Designing a minibinder against cyanophycinase

Target, cyanophycinase from the Bacteroidota/Chlorobiota group: MNPSFRFLPLLLLSLLLAAPATAQDDRPTDSQVLFIISEVRPGTKNVGLIWGGDVADRDARMKSLARIAANLGMTLYLAEINTLTDLAEQYRRLTRQHGVEVLWVVDPGKTLDTPQGQRFLIESATKSRVPLVAPAATWVRAGAPLTVQKRDGSIQLAVNEAAAQATSLTIPEKYSATAEVLASN

Starting binder, 90 residues: MRRIRRQYPYKYGNATVPYYSYYYVDEEPPRRRVVYEYYDDDDPGFSRRYTEEPVDDEDDEEREEISKIPAEQVTDEQLERLLRYVDEDD

In silico complex, binder last:
Amino acid sequence: MNPSFRFLPLLLLSLLLAAPATAQDDRPTDSQVLFIISEVRPGTKNVGLIWGGDVADRDARMKSLARIAANLGMTLYLAEINTLTDLAEQYRRLTRQHGVEVLWVVDPGKTLDTPQGQRFLIESATKSRVPLVAPAATWVRAGAPLTVQKRDGSIQLAVNEAAAQATSLTIPEKYSATAEVLASN
Amino acid sequence: MRRIRRQYPYKYGNATVPYYSYYYVDEEPPRRRVVYEYYDDDDPGFSRRYTEEPVDDEDDEEREEISKIPAEQVTDEQLERLLRYVDEDD
Repeated sequence: MNPSFRFLPLLLLSLLLAAPATAQDDRPTDSQVLFIISEVRPGTKNVGLIWGGDVADRDARMKSLARIAANLGMTLYLAEINTLTDLAEQYRRLTRQHGVEVLWVVDPGKTLDTPQGQRFLIESATKSRVPLVAPAATWVRAGAPLTVQKRDGSIQLAVNEAAAQATSLTIPEKYSATAEVLASN
Repeated sequence: MRRIRRQYPYKYGNATVPYYSYYYVDEEPPRRRVVYEYYDDDDPGFSRRYTEEPVDDEDDEEREEISKIPAEQVTDEQLERLLRYVDEDD
């Protein structure tokens, strides 16, 4: 009789009681989002990245994003946003000077995670006919064309079909077959 | 002519990251910053340009006032001004 298993039930019970189900990161990776962009709008060369507020490990994350973008033939243009004036000025530069073809809200921060930030960016991108990859499904219900999310470890798109049409975005069948379809409101 | 007229908390922050270029920071005096990067197909390197544009005092002043307001306190009228700014020619 070697090891005692008297502690095994307590360890299993403690793990069940102490192991919260929320510890796992269910967000898509940057690589997954950039790849989705390359598939929902093939031939995309210029992508605008929008970050609200302070971004931890900015240099490391941008270096990783640049490597991924290079493999996909994309050029990334970063706009860091602290105010809605920042957003307006950077949006104008992204669309007019850099000719971005897709906008991705990497992190909305406090500034963009507001009704005003959402409205500005959704209305501007729709008017410019630039697809907007939103940070969450709440943006898609507010009129953004899509967001990338995970469900049970698999990539899923949440899509607003009217908004996708307004920005001339066509969702490939492999994503539309499992997409969460959301309506504006 | 292009110019960044901004108050960023990170005074040098705008990044352009093509697959073989990197983010540049404006080296101008702190109170006025122009940060941009472009990549020329014939010369695949980073370059930074500083360009000053005439400042329209009334339009800049209104946007400057909005820049001091937390986003959730920006009114619909102020937001419409920013939306018009995006569409303005020049």

The binder's second helix lies against a hydrophobic target patch of Leu84, Ala88 and Phe120, bordered by Arg92, Arg96, Arg119 and Lys127. Its strands sit near the target's strand at Thr75 to Glu80 and a helix bearing Arg58, Asp59 and Met62. All structures and outcomes here are computed rather than measured. Each design modifies the template, meaning the best sequence so far.

What does Glu72Leu do in a binder loop, where the glutamate makes a backbone hydrogen bond to target Gln116?

Prediction: A large loss, and the template stays. The binder can no longer be placed reliably on the target, so contacts cannot explain the result.

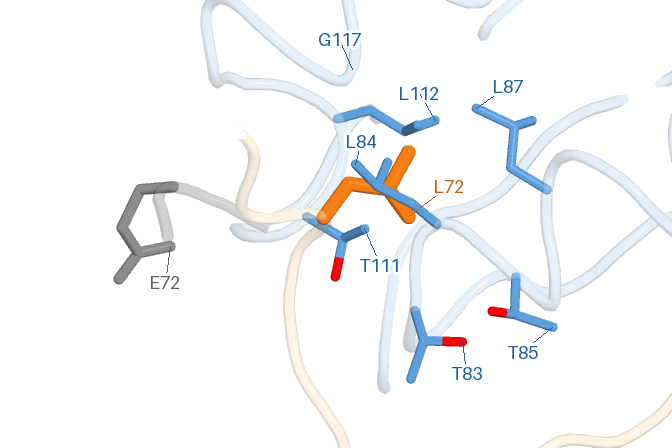
Glu72Leu laid onto the template's pose near target Leu84 and Thr111, with the old side chain gray, the new one orange and target residues blue. Only one of the repeated predictions is pictured each time, with dashes for its possible hydrogen bonds; the discussion ignores those that don't recur across predictions.

How does Asp87Pro fare at the end of the second helix? The aspartate forms a salt bridge with target Lys127 and a backbone hydrogen bond to Arg96.

Prediction: It is expected to weaken binding greatly and is dropped. No dependable pose emerges. Proline's ring restricts the backbone and may distort this helix end.

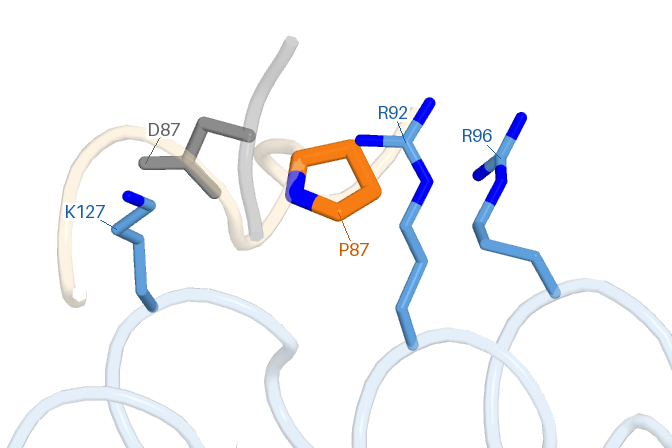
Asp87Pro beside target Arg92, Arg96 and Lys127.

What about Leu79Met, in the same helix, where leucine rests against target Gln116, Arg119 and Phe120?

Prediction: Harmless, but not adopted. Methionine touches the same residues although the pose shifts, suggesting that either hydrophobic side chain fits.

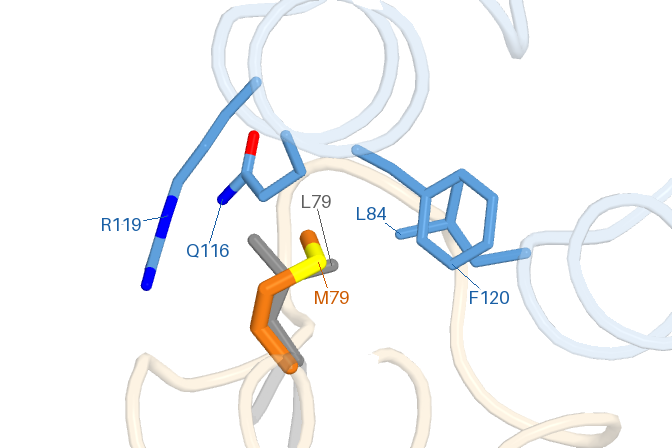
Leu79Met with target Leu84, Gln116, Arg119 and Phe120.

What follows from Pro18Tyr in the binder's second strand, where proline touches target Thr75?

Prediction: A gain, and this design becomes the template. The pose shifts, and Tyr18 lies against target Thr75 and Tyr77 while forming backbone hydrogen bonds with Leu76 and Leu78. Proline lacks an amide hydrogen, so replacing it probably helps the binder and target strands pair.

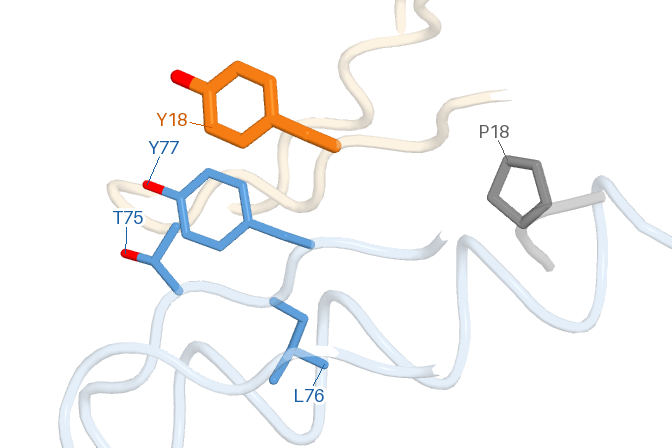
Pro18Tyr near target Thr75, Leu76 and Tyr77, with the old binder laid onto the new pose.

Does Arg48Tyr matter in the fourth strand, where arginine forms a salt bridge with target Asp59?

Prediction: It is expected to strengthen binding and is carried forward. Tyr48 only grazes Asp59, but binder Tyr8 gains a hydrogen bond to target Arg58, and binder Asp43 a salt bridge with target Lys63. The benefit may be indirect, perhaps from removing a positive charge near Arg58.

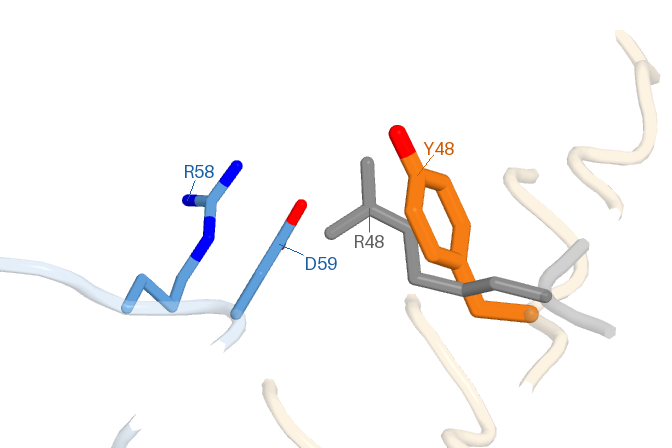
Arg48Tyr beside target Arg58 and Asp59.

What happens with Tyr19Met? This second-strand tyrosine contacts target Val55, Arg58, Met62 and Leu78 and hydrogen-bonds to Glu80.

Prediction: A loss, so tyrosine stays. Methionine reaches target Trp51 but gives up Val55 and Glu80. It apparently cannot replace a broad ring tipped with a hydroxyl.

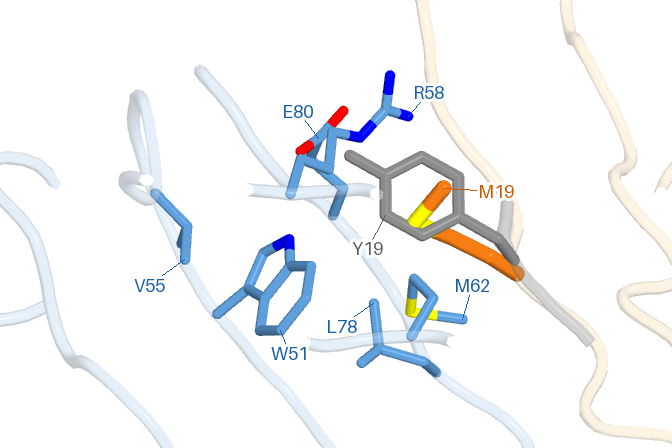
Tyr19Met among target Trp51, Val55, Arg58, Met62, Leu78 and Glu80.

How does the second helix respond to Leu82Thr, where leucine sits against target Leu84, Ala88 and Phe120?

Prediction: The change is harmful and is set aside. Threonine leaves those residues and hydrogen-bonds to the backbone of target Thr85, while binder Arg63 and Ser67 lose their bonds to Thr85. A small polar side chain probably covers the hydrophobic patch poorly.

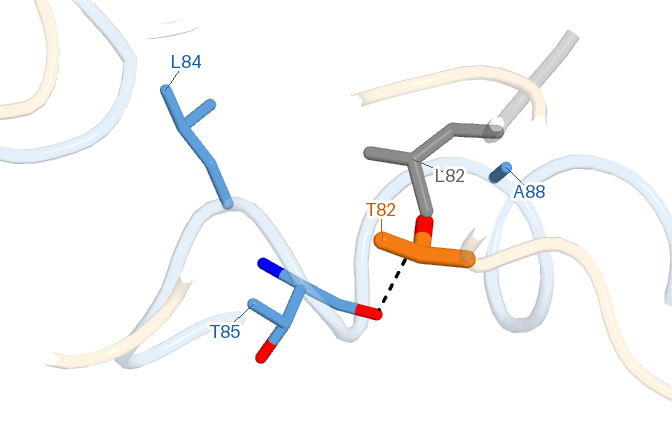
Leu82Thr near target Leu84, Thr85 and Ala88, with the old binder laid onto the new pose.

What comes of Lys replacing a second-strand residue with no lasting target contact, in Tyr23Lys?

Prediction: Helpful, and it joins the template. Lysine makes no steady contact either, but binder Arg3 gains a salt bridge with target Asp86, and binder Tyr24 a hydrogen bond to target Thr83. The strands may settle differently, though no direct contact explains the gain.

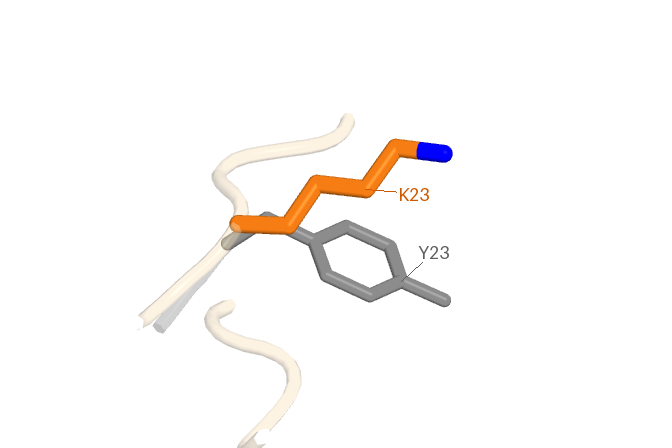
Tyr23Lys, with no target residue close enough to draw.

What does Leu82Glu do at the leucine facing target Leu84, Ala88 and Phe120?

Prediction: Modelled binding weakens, and leucine remains. Glutamate still touches Ala88 and Phe120 but loses Leu84. As with threonine, a polar group seems ill suited to this patch, and partly burying a charge is usually costly.

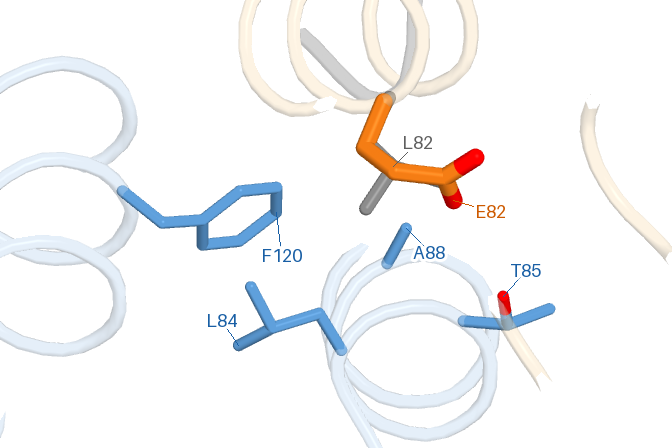
Leu82Glu with target Leu84, Thr85, Ala88 and Phe120.

And Glu72Tyr, at the loop residue with a backbone hydrogen bond to target Gln116?

Prediction: Harmless, leaving the template as it is. Tyrosine keeps that bond, so the negative charge appears dispensable. Why leucine fares so differently, on an earlier template, is unclear.

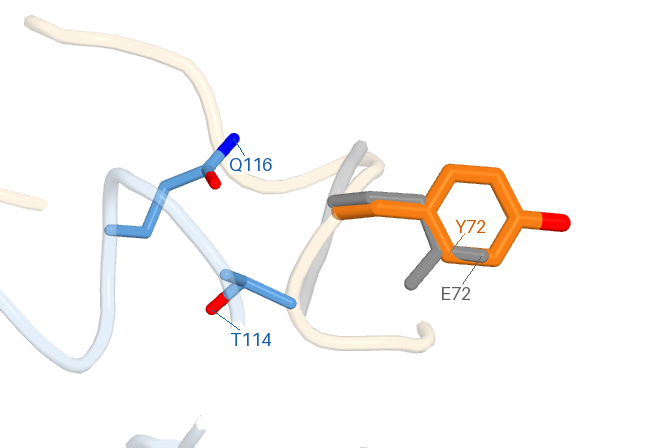
Glu72Tyr beside target Thr114 and Gln116.

What is the effect of Asp87Gln, given the aspartate's salt bridge with target Lys127 and backbone bond to Arg96?

Prediction: Little difference, and aspartate is retained. Glutamine still touches Lys127 but makes neither bond. This suggests that proline's harm comes from backbone geometry more than from the missing charge.

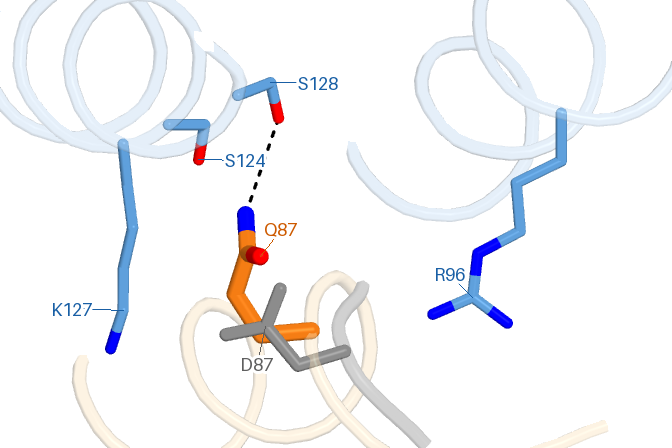
Asp87Gln near target Arg96, Ser124 and Lys127.

How does Tyr10Gln fare in the first strand? The tyrosine hydrogen-bonds to target Arg58 and Asp59 and lies against Asp59 and Met62.

Prediction: A loss, so it is not kept. Glutamine holds on to Met62 alone. Although it can form hydrogen bonds, it probably lacks the reach and rigidity to make these ones.

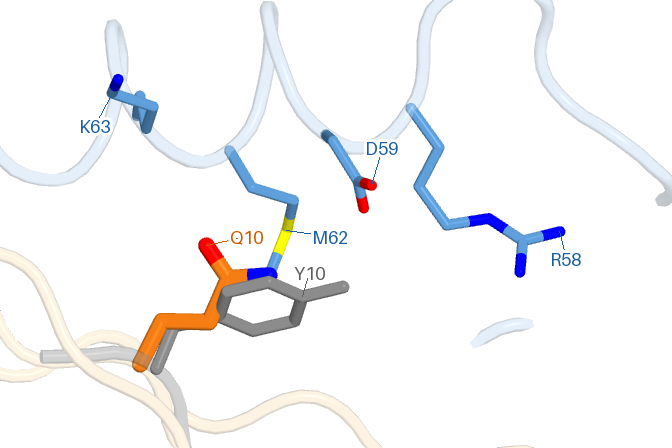
Tyr10Gln with target Arg58, Asp59, Met62 and Lys63.

What about Tyr8Asp in the same strand, where tyrosine leans on target Arg58 and hydrogen-bonds to it?

Prediction: Harmful, and the template is unchanged. Aspartate finds no stable target contact, and binder Tyr10 and Phe46 stop packing against target Asp59. Its charge complements arginine, but it is probably too short to reach.

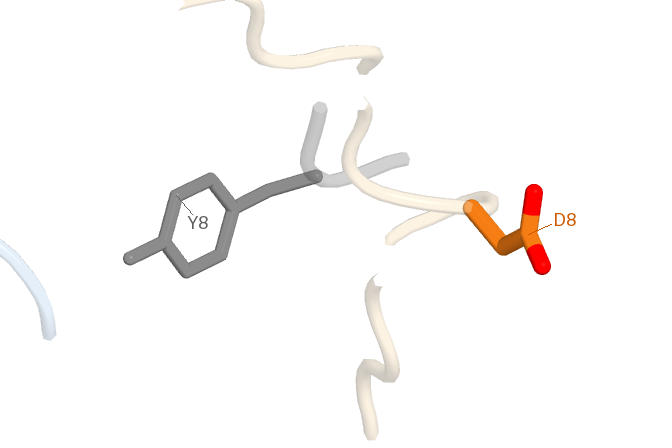
Tyr8Asp, with the old binder laid onto the new pose and no target residue near enough to draw.

Does Arg63Thr matter in the binder's first helix? The arginine makes a salt bridge with target Glu89 and a backbone hydrogen bond to Thr85.

Prediction: Neither gain nor loss, and arginine stays. Threonine preserves the backbone bond without the salt bridge, which therefore seems to contribute little.

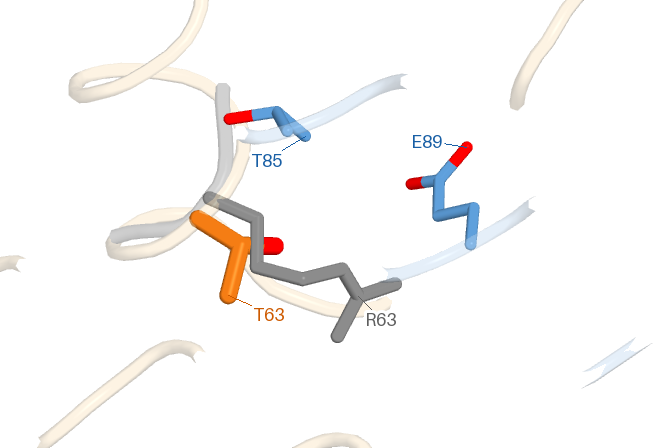
Arg63Thr beside target Thr85 and Glu89.

What does Tyr19Ile do where tyrosine spans target Val55, Arg58, Met62, Leu78 and Glu80?

Prediction: It is expected to weaken binding sharply and is discarded. Isoleucine touches Met62, Leu78 and Glu80 but loses Val55, Arg58 and the hydrogen bond to Glu80. Binder Tyr10 also loses its bond to Arg58. The short, branched side chain may fill this space even less well than methionine.

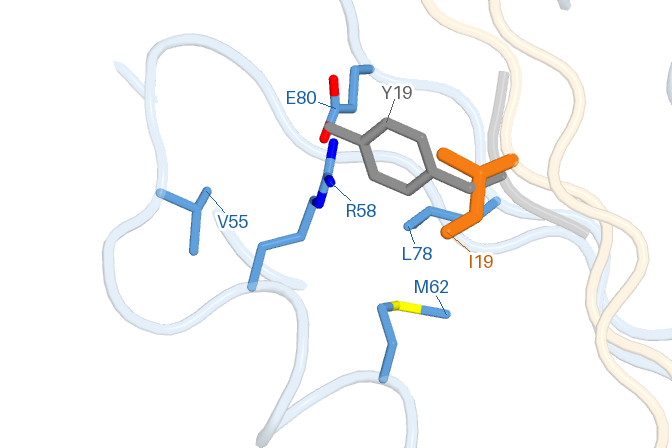
Tyr19Ile among target Val55, Arg58, Met62, Leu78 and Glu80.

What happens next door with Tyr20Asp? The tyrosine contacts target Tyr77, Arg93 and His98, hydrogen-bonds to His98, and makes backbone bonds to Leu78, Glu80 and Gln90.

Prediction: Harmless, though not carried forward. Aspartate loses the ring's contacts but hydrogen-bonds to Gln90 and keeps the backbone pairing with Leu78 and Glu80. That pairing may matter more here than the side chain.

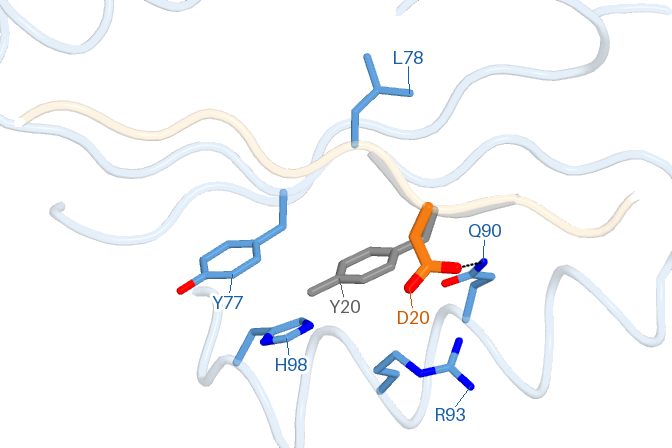
Tyr20Asp with target Tyr77, Leu78, Gln90, Arg93 and His98.

The best design overall is Pro18Tyr/Tyr23Lys/Arg48Tyr, a large predicted gain over the start, with a confidently modelled interface.

Its sequence: MRRIRRQYPYKYGNATVYYYSYKYVDEEPPRRRVVYEYYDDDDPGFSYRYTEEPVDDEDDEEREEISKIPAEQVTDEQLERLLRYVDEDD

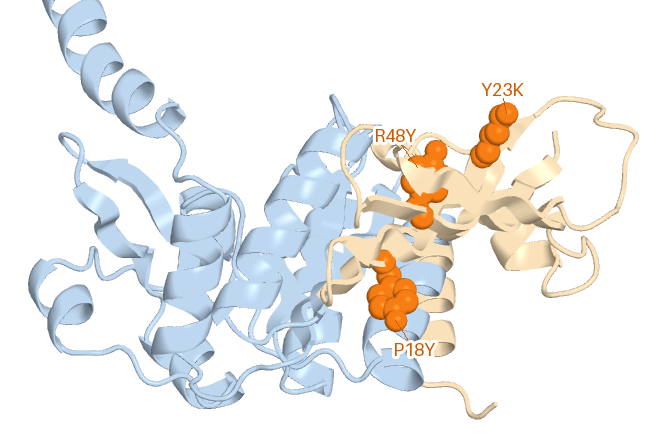
The final complex, with the target pale blue, the binder pale orange and the side chains of Pro18Tyr/Tyr23Lys/Arg48Tyr as orange spheres.

What does this target want from a binder? The predictions favor a strand whose backbone, at binder positions 18 and 20, pairs with target Leu76, Leu78 and Glu80, with tyrosine preferred to proline at 18. They favor tyrosines at binder positions 8, 10 and 19, combining ring packing with hydrogen bonds around target Arg58, Asp59, Met62 and Glu80. The patch around target Leu84 and Phe120 suits hydrophobic side chains, with leucine at binder position 82 and leucine or methionine at 79. Binder Lys23 and Tyr48 are also favored, apparently indirectly.

The salt bridges from binder Arg63 and Asp87 each appear optional. The predictions argue against proline at binder position 87, leucine at 72, polar or charged residues at 82, and smaller, nonaromatic replacements for the tyrosines at 8, 10 and 19.